Designing a minibinder against an HxlR-type helix-turn-helix protein

The target is an HxlR-type helix-turn-helix protein from the pseudomallei group of bacteria. Its site spans a helical patch and two strands joined by a proline-rich loop. The binder is a helical miniprotein of 80 residues. Every structure and binding effect described here is computed, not measured.

Target sequence: MRPKRFDSKSGCSVEVTLSVIGGLWKPVILFHLLKEKKRFMELTRLMPNTTQRMLTLQLRELEADGIVARHVYPQVPPKVEYELTPFGKTLAPVLISLREWGDAYRTHQLGAGSASSAEPARGAASCDAPARPRSRAAGAMKAA

Starting binder: MSEEEIKKKLRELLKKMKDPEDLSEEEYEEYKKIYKKVIKLLEKLEDEDYGNGKMVELLTKEEFLVAYKILKEYVKEKLQ

A model of the two together, with the target as the first chain:
Amino acid sequence: MRPKRFDSKSGCSVEVTLSVIGGLWKPVILFHLLKEKKRFMELTRLMPNTTQRMLTLQLRELEADGIVARHVYPQVPPKVEYELTPFGKTLAPVLISLREWGDAYRTHQLGAGSASSAEPARGAASCDAPARPRSRAAGAMKAA
Amino acid sequence: MSEEEIKKKLRELLKKMKDPEDLSEEEYEEYKKIYKKVIKLLEKLEDEDYGNGKMVELLTKEEFLVAYKILKEYVKEKLQ
């Protein structure tokens, strides 16, 4: 059973945001949808660390909250696609900031004396599509 | 399996494909099994990959009933 949402009149706005997009999976799903609508199976391939059951549950919650639109084409075989609603697209700066902070945190961890290895742990996939990787993150440490 | 054997099995399944307006939970699971059997036979008949009908698990019951009716009509056209 899904927990009740926070009362928007009495809740902290950060808590409202987390009630909608919180968790390990929802922000990652939404980040992948920033570029374009995606079929369900595309999302499973982009997110191999979750199960199809979990992905389905997350997408249904995002749809119920008005963040994701779900399109069902009842052809043979059925096609199910997802995209951000117009309101869901307003999350773009938030999602980009989450990615950027995560990248900065990764760099901080490496500089904080990760043991002898400098390699990324376990080849974890970036949120980005595999085509072009990261830009240079060199400026993150300048804000004294 | 020959094309004629596949079509014979599809005709038998088609007779079992009723047109419900609503389904109990037990009926819903049974109808999904019929749907998947039909898809597997169509894959063989058409030499196509329809994912063994697994996509039906993503549908709501209401959406499934629409997809089920569309599959039934599709099979009728293939067998005429």

At the outset, the binder's third helix lies against target Phe40, Met41 and Val80, while its fourth runs along target Val72, Pro74 and Val76. Each trial mutates the best design so far and is compared with it.

The first trial is Tyr35Phe/Leu71Phe/Tyr74Met. Binder Tyr35 grazes target Gln75 and Pro78, while Leu71 and Tyr74 rest on target Val76. Computed binding goes down sharply, and no reliable bound arrangement emerges. All the replacements are hydrophobic, so shape may matter here as well as greasiness.

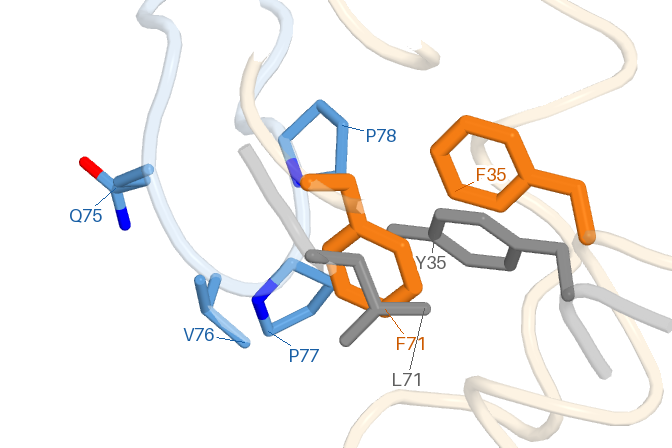
Tyr35Phe and Leu71Phe near target Gln75, Val76 and Pro78, with old side chains gray, new ones orange and target residues blue. Throughout, dashed lines are the polar contacts of just the one model drawn; only those that persist from model to model count as bonds in the text.

Next comes Leu58Gln/Thr60Gln. Binder Leu58 sits against target Phe40 and Val80, its backbone hydrogen-bonded to target Arg70, which Thr60 brushes. Predicted binding is greatly reduced, and the binder cannot be placed with confidence. Glutamine may give up leucine's packing without gaining anything in return.

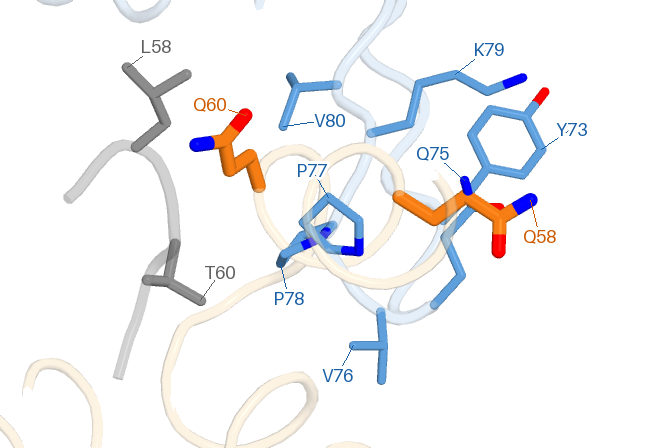
Leu58Gln and Thr60Gln, shown with target Pro78, Lys79 and Val80.

Tyr35Arg/Leu58Tyr changes the same leucine, along with the second-helix tyrosine at the edge of the target's loop. It scores far below the starting design, with no dependable complex. An aromatic ring may be too bulky beside target Phe40, though the arginine could also be responsible.

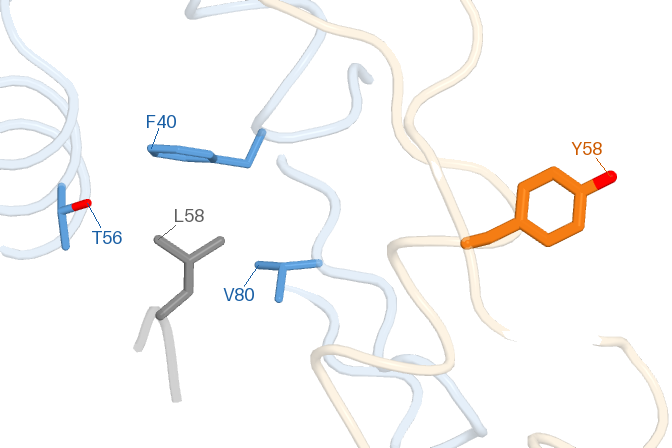
Leu58Tyr beside target Phe40, Thr56 and Val80.

In Leu59Ala/Val66Ile, both original residues touch target prolines, Leu59 at Pro78 and Val66 at Pro74. The pair is predicted to be very harmful and leaves the binding mode uncertain. One side chain shrinks and the other grows, and either could spoil the fit.

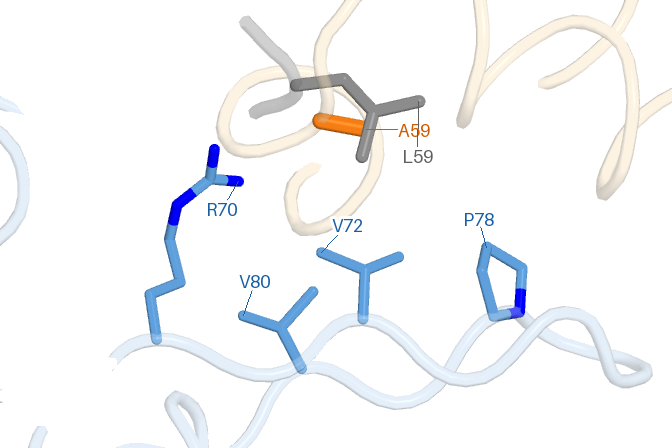
Leu59Ala near target Val72, Pro78 and Val80.

The fifth trial is Ile39His/Glu63Ala. Binder Ile39 only skims target Val76, whereas Glu63 forms a salt bridge with target Arg70 and leans on Val72. Predicted affinity falls steeply, and no convincing complex forms. Alanine cannot make the salt bridge, a plausible but unisolated cause.

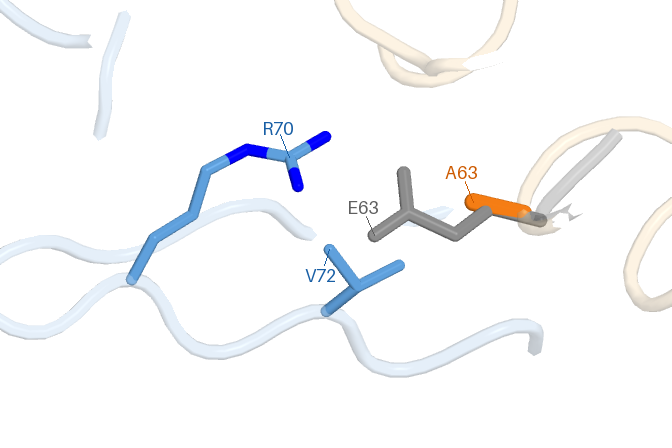
Glu63Ala beside target Arg70 and Val72.

Leu59Glu/Leu71Arg puts charges in place of the leucines touching target Pro78 and Val76. Computed binding drops a long way, without a trustworthy placement. These nonpolar partners probably offer a charged group little to make up for the water it would shed.

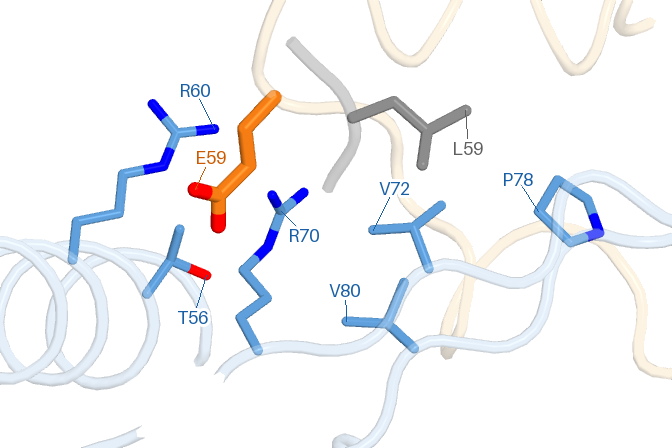
Leu59Glu with target Arg70, Pro78 and Val80 nearby.

Ile39Leu/Gly51Asp revisits the isoleucine near target Val76 and changes a loop glycine that has no lasting contact. Predicted binding is improved, and this becomes the best design so far. Leu39 meets target Pro77, while Asp51 lies against target Met41 and forms a salt bridge with Arg45. Binder Tyr35 also settles onto target Pro78 as Leu59 leaves it. Both the charge pair and the new packing may contribute.

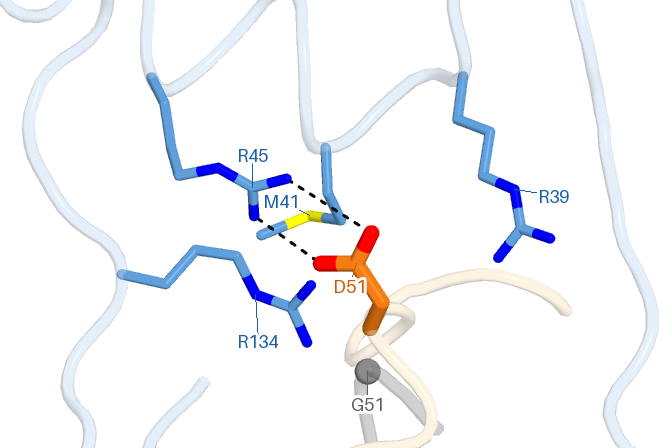
Gly51Asp near target Arg39, Met41 and Arg45.

Ile70Lys/Leu71Asn/Tyr74Asp alters the stretch of the fourth helix covering target Pro74 and Val76. It scores far below the best design so far, and the binder finds no credible position. Making this face polar likely removes the hydrophobic cover that suits the target's loop.

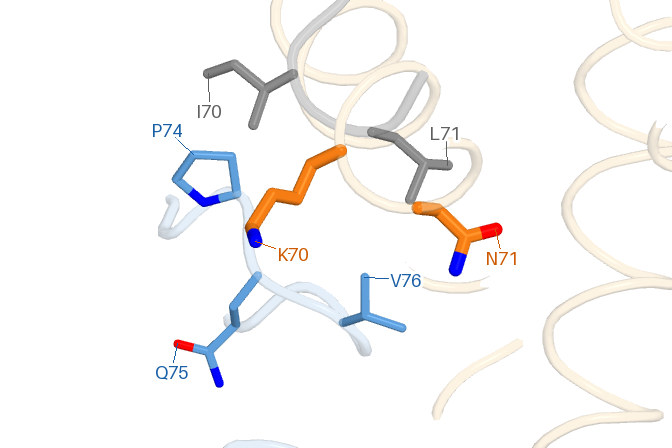
Ile70Lys and Leu71Asn beside target Pro74, Gln75 and Val76.

In Glu43Pro/Asn52Asp, binder Glu43 just reaches Lys142 in the target's tail, and Asn52 grazes target Met41. Computed binding goes down. Neither new residue holds a contact, and Asp51 loses its salt bridge to target Arg45. A proline in the second helix, or another acid next to Asp51, may unsettle the loop.

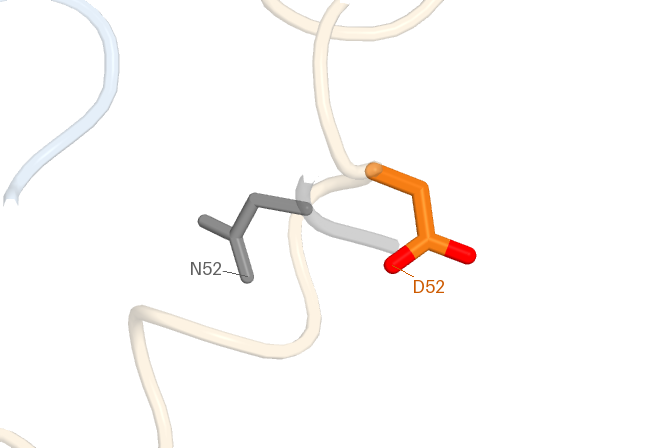
Asn52Asp, with no target residue close enough to be drawn.

The tenth trial is Glu46Asp/Asp51Glu/Leu71Ile. Binder Glu46 has no regular partner, Asp51 engages target Met41 and Arg45, and Leu71 touches target Val76. Predicted affinity falls heavily. The binder moves on the target, and although Glu51 and Ile71 keep the nonpolar contacts, the Arg45 salt bridge is gone. Side-chain length seems to count as well as charge, though Ile71 may share the blame.

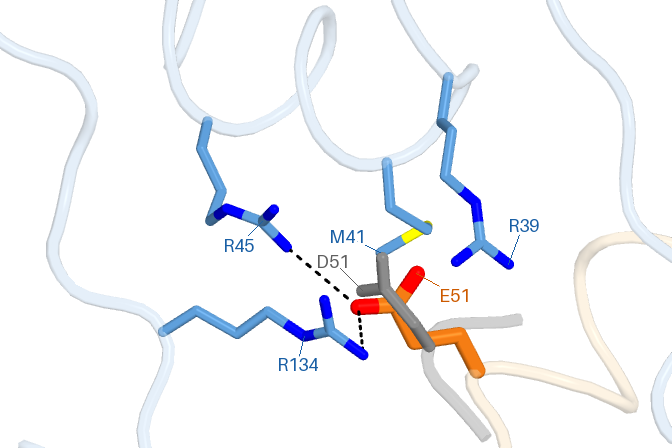
Asp51Glu near target Arg39, Met41 and Arg45.

Met55Glu/Glu63Ser replaces the methionine now lying across target Pro78, Lys79 and Val80, and the glutamate paired with target Arg70. Predicted binding is much reduced, with no reliable model of the complex. As with Glu63Ala, the Arg70 salt bridge cannot form, which may obscure whatever Glu55 does.

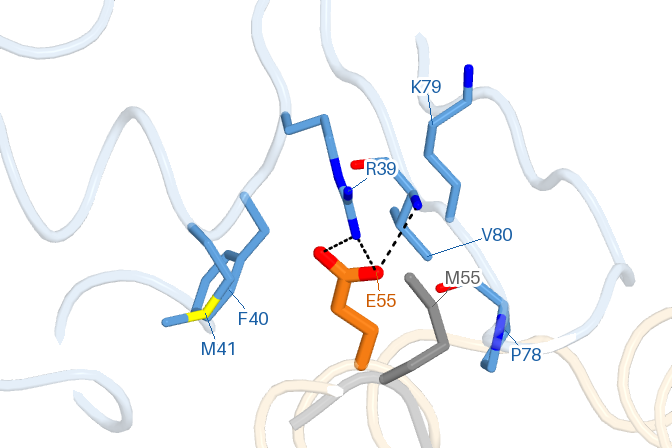
Met55Glu among target Arg39, Met41, Lys79 and Val80.

Met55Asp/Val56Leu/Leu58Glu reworks the third helix: that same methionine, a valine with no stable contact, and the leucine against target Phe40, Thr56 and Val80. Computed binding goes up, and all three mutations are carried forward. Asp55 forms a salt bridge with target Arg39 and hydrogen bonds to the backbone of Met41 and Val80. Leu56 touches target Pro78, as Leu59 does once more. Glu58 keeps leucine's packing and adds hydrogen bonds to target Thr56 and Tyr82, plus a backbone one to Arg60. The acids probably succeed because their polar tips find partners. Glutamine's earlier result hints that charge matters at 58, though it came in a different background.

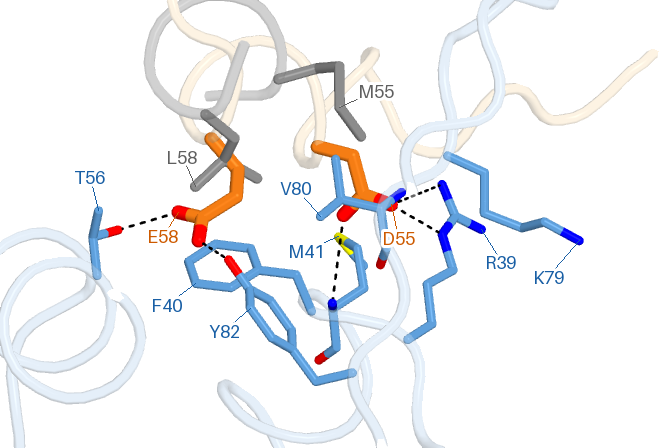
Leu58Glu and Met55Asp among target Arg39, Phe40, Thr56, Val80 and Tyr82.

Leu56Ile/Glu58Asn changes the new leucine on target Pro78 and the glutamate reaching target Thr56 and Tyr82. The combination is predicted to be harmful. Ile56 still touches Pro78, and Asn58 hydrogen-bonds to target Thr56, Arg70 and Tyr82, but it loses Val80 and Arg60. A shorter, neutral side chain may fill this spot less well.

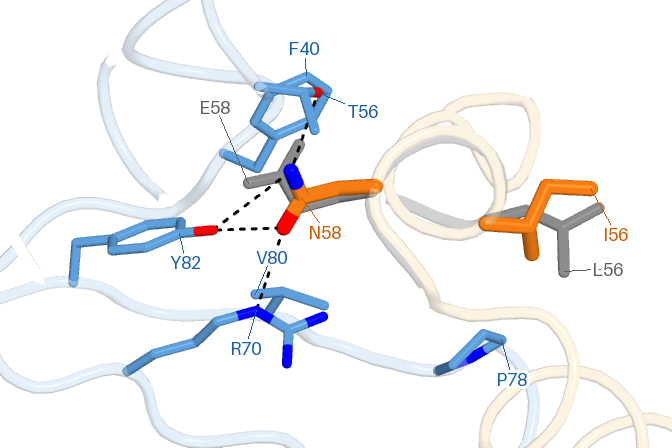
Glu58Asn and Leu56Ile with target Phe40, Thr56, Arg70, Pro78 and Tyr82.

In Asp55Val/Thr60Asn, the aspartate is tied to target Arg39 and nearby backbone, while the threonine brushes target Arg60 and Arg70. Predicted affinity falls sharply, and the binder's position becomes uncertain. Valine can make none of aspartate's polar bonds, the likelier explanation given how little Thr60 touches.

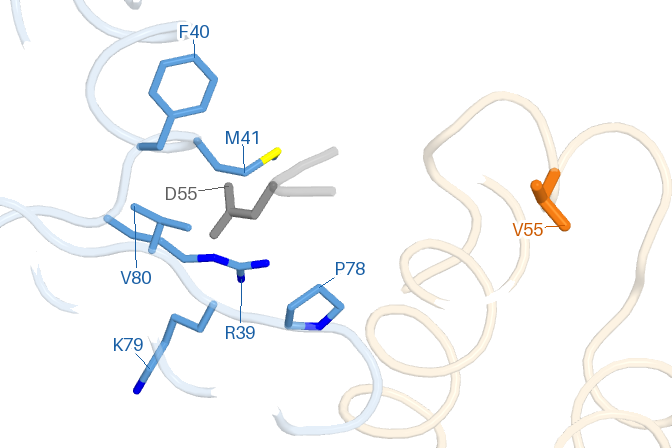
Asp55Val near target Arg39, Met41 and Val80.

Gly53Pro/Lys54Ser sits at the start of the third helix, where Gly53 skims target Pro77 and Lys54 rests on target Met41. It scores above the best design so far and takes its place. Ser54 nestles against target Phe40 and Met41 and hydrogen-bonds to Gln52, while Pro53 only grazes Met41. Serine may fit more snugly and removes a positive charge near an arginine-rich surface, and proline may stiffen the helix's first turn.

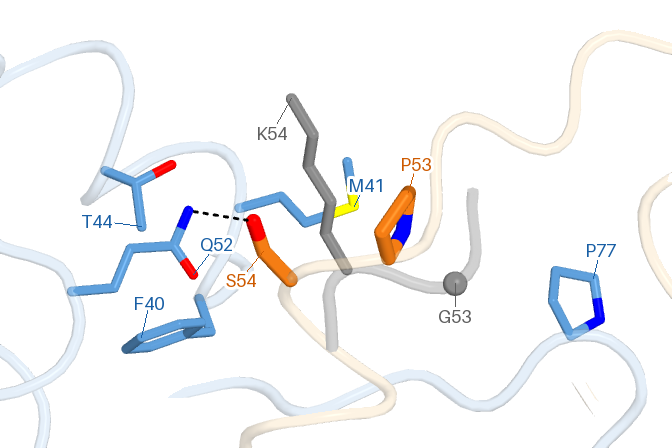
Lys54Ser and Gly53Pro beside target Phe40, Met41, Gln52 and Pro77.

Ser54Gln/Ala67Ser changes the serine bonded to target Gln52 and the alanine against target Pro74. Computed binding goes down steeply. Gln54 loses the hydrogen bond and the Phe40 contact. Ser67 bonds to the backbone of target Pro74 and Gln75, but packing along that loop rearranges, with binder Leu39 leaving Pro77, Ile70 moving from Pro74 to Val76, and Tyr74 leaving Val76. The new bonds apparently do not repay these disturbances.

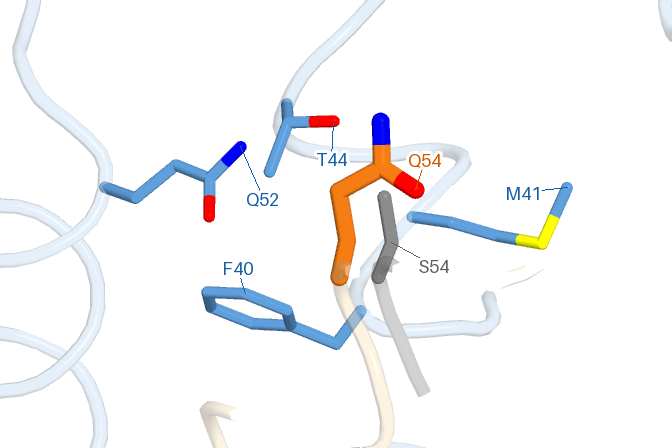
Ser54Gln near target Phe40, Met41 and Gln52.

Glu58Gly/Leu71Phe replaces the glutamate, which by now also forms a salt bridge with target Arg60, and the leucine on target Val76. Predicted binding is greatly reduced. Phe71 still touches Val76, but Gly58 retains only the backbone bond to target Arg70. Losing glutamate's network is the likely cost, although every variant altering Leu71 has also fared badly.

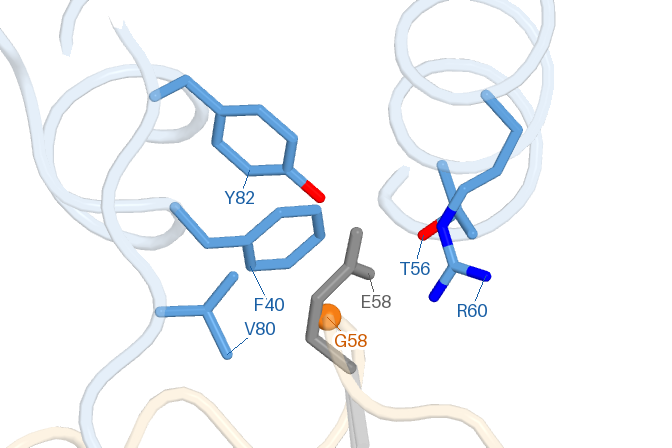
Glu58Gly among target Phe40, Thr56, Arg60, Val80 and Tyr82.

Ser54Val/Leu56Ile changes the serine at target Phe40, Met41 and Gln52, and the leucine at target Pro78. Predicted affinity falls. Val54 touches Phe40 and Gln52 but loses Met41 and the hydrogen bond, while Ile56 keeps Pro78. The missing hydroxyl may explain it, or two beta-branched residues may sit poorly in a helix.

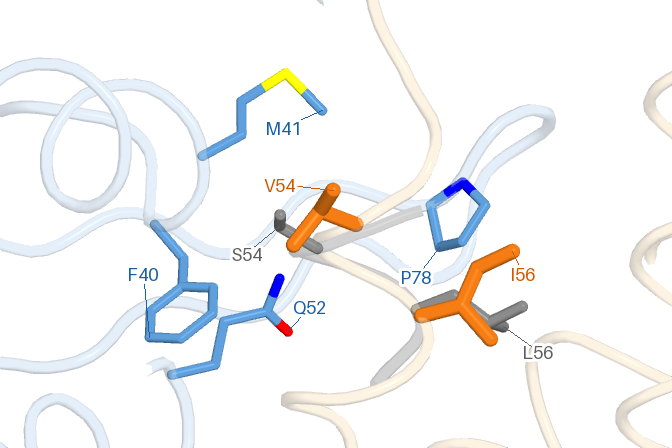
Ser54Val and Leu56Ile beside target Phe40, Met41, Gln52 and Pro78.

The best design overall is the one from the Gly53Pro/Lys54Ser trial, carrying Ile39Leu/Gly51Asp/Gly53Pro/Lys54Ser/Met55Asp/Val56Leu/Leu58Glu. It scores far above the start, and its interface is predicted with confidence.

Final binder: MSEEEIKKKLRELLKKMKDPEDLSEEEYEEYKKIYKKVLKLLEKLEDEDYDNPSDLEELTKEEFLVAYKILKEYVKEKLQ

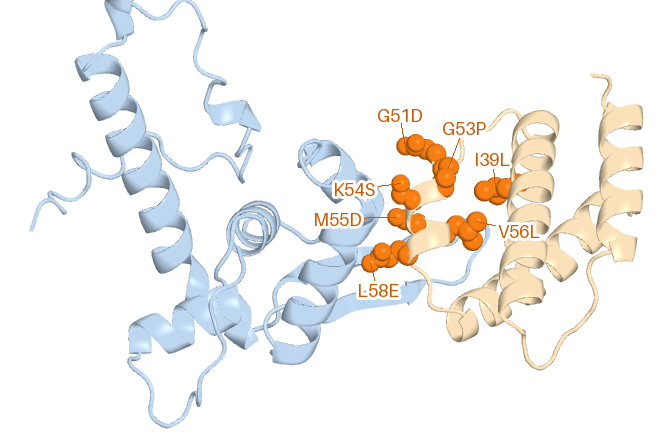
The final complex, with the target pale blue, the binder pale orange and side chains that differ from the start as orange spheres.

Because the mutations came in groups, advice on any single position is an inference. The predictions favor acidic binder residues that reach the target's arginines: Asp51 for Arg45, Asp55 for Arg39, Glu58 for Arg60 and Glu63 for Arg70. Fit appears to matter too, since Asp55 also bonds to target backbone and Glu58 combines packing with hydrogen bonds to target Thr56 and Tyr82. At binder position 54, they favor a small serine that can bond to target Gln52, with proline just before it.

Along the target's loop from Pro74 to Pro78, the predictions favor largely nonpolar cover from binder Tyr35, Leu39, Tyr50, Leu56, Leu59, Val66, Ala67, Ile70, Leu71 and Tyr74. They argue against making that face charged or polar, removing the acids, lengthening Asp51 or enlarging Ser54, and even conservative swaps at Leu56 and Leu71 appear only in designs predicted to bind less well.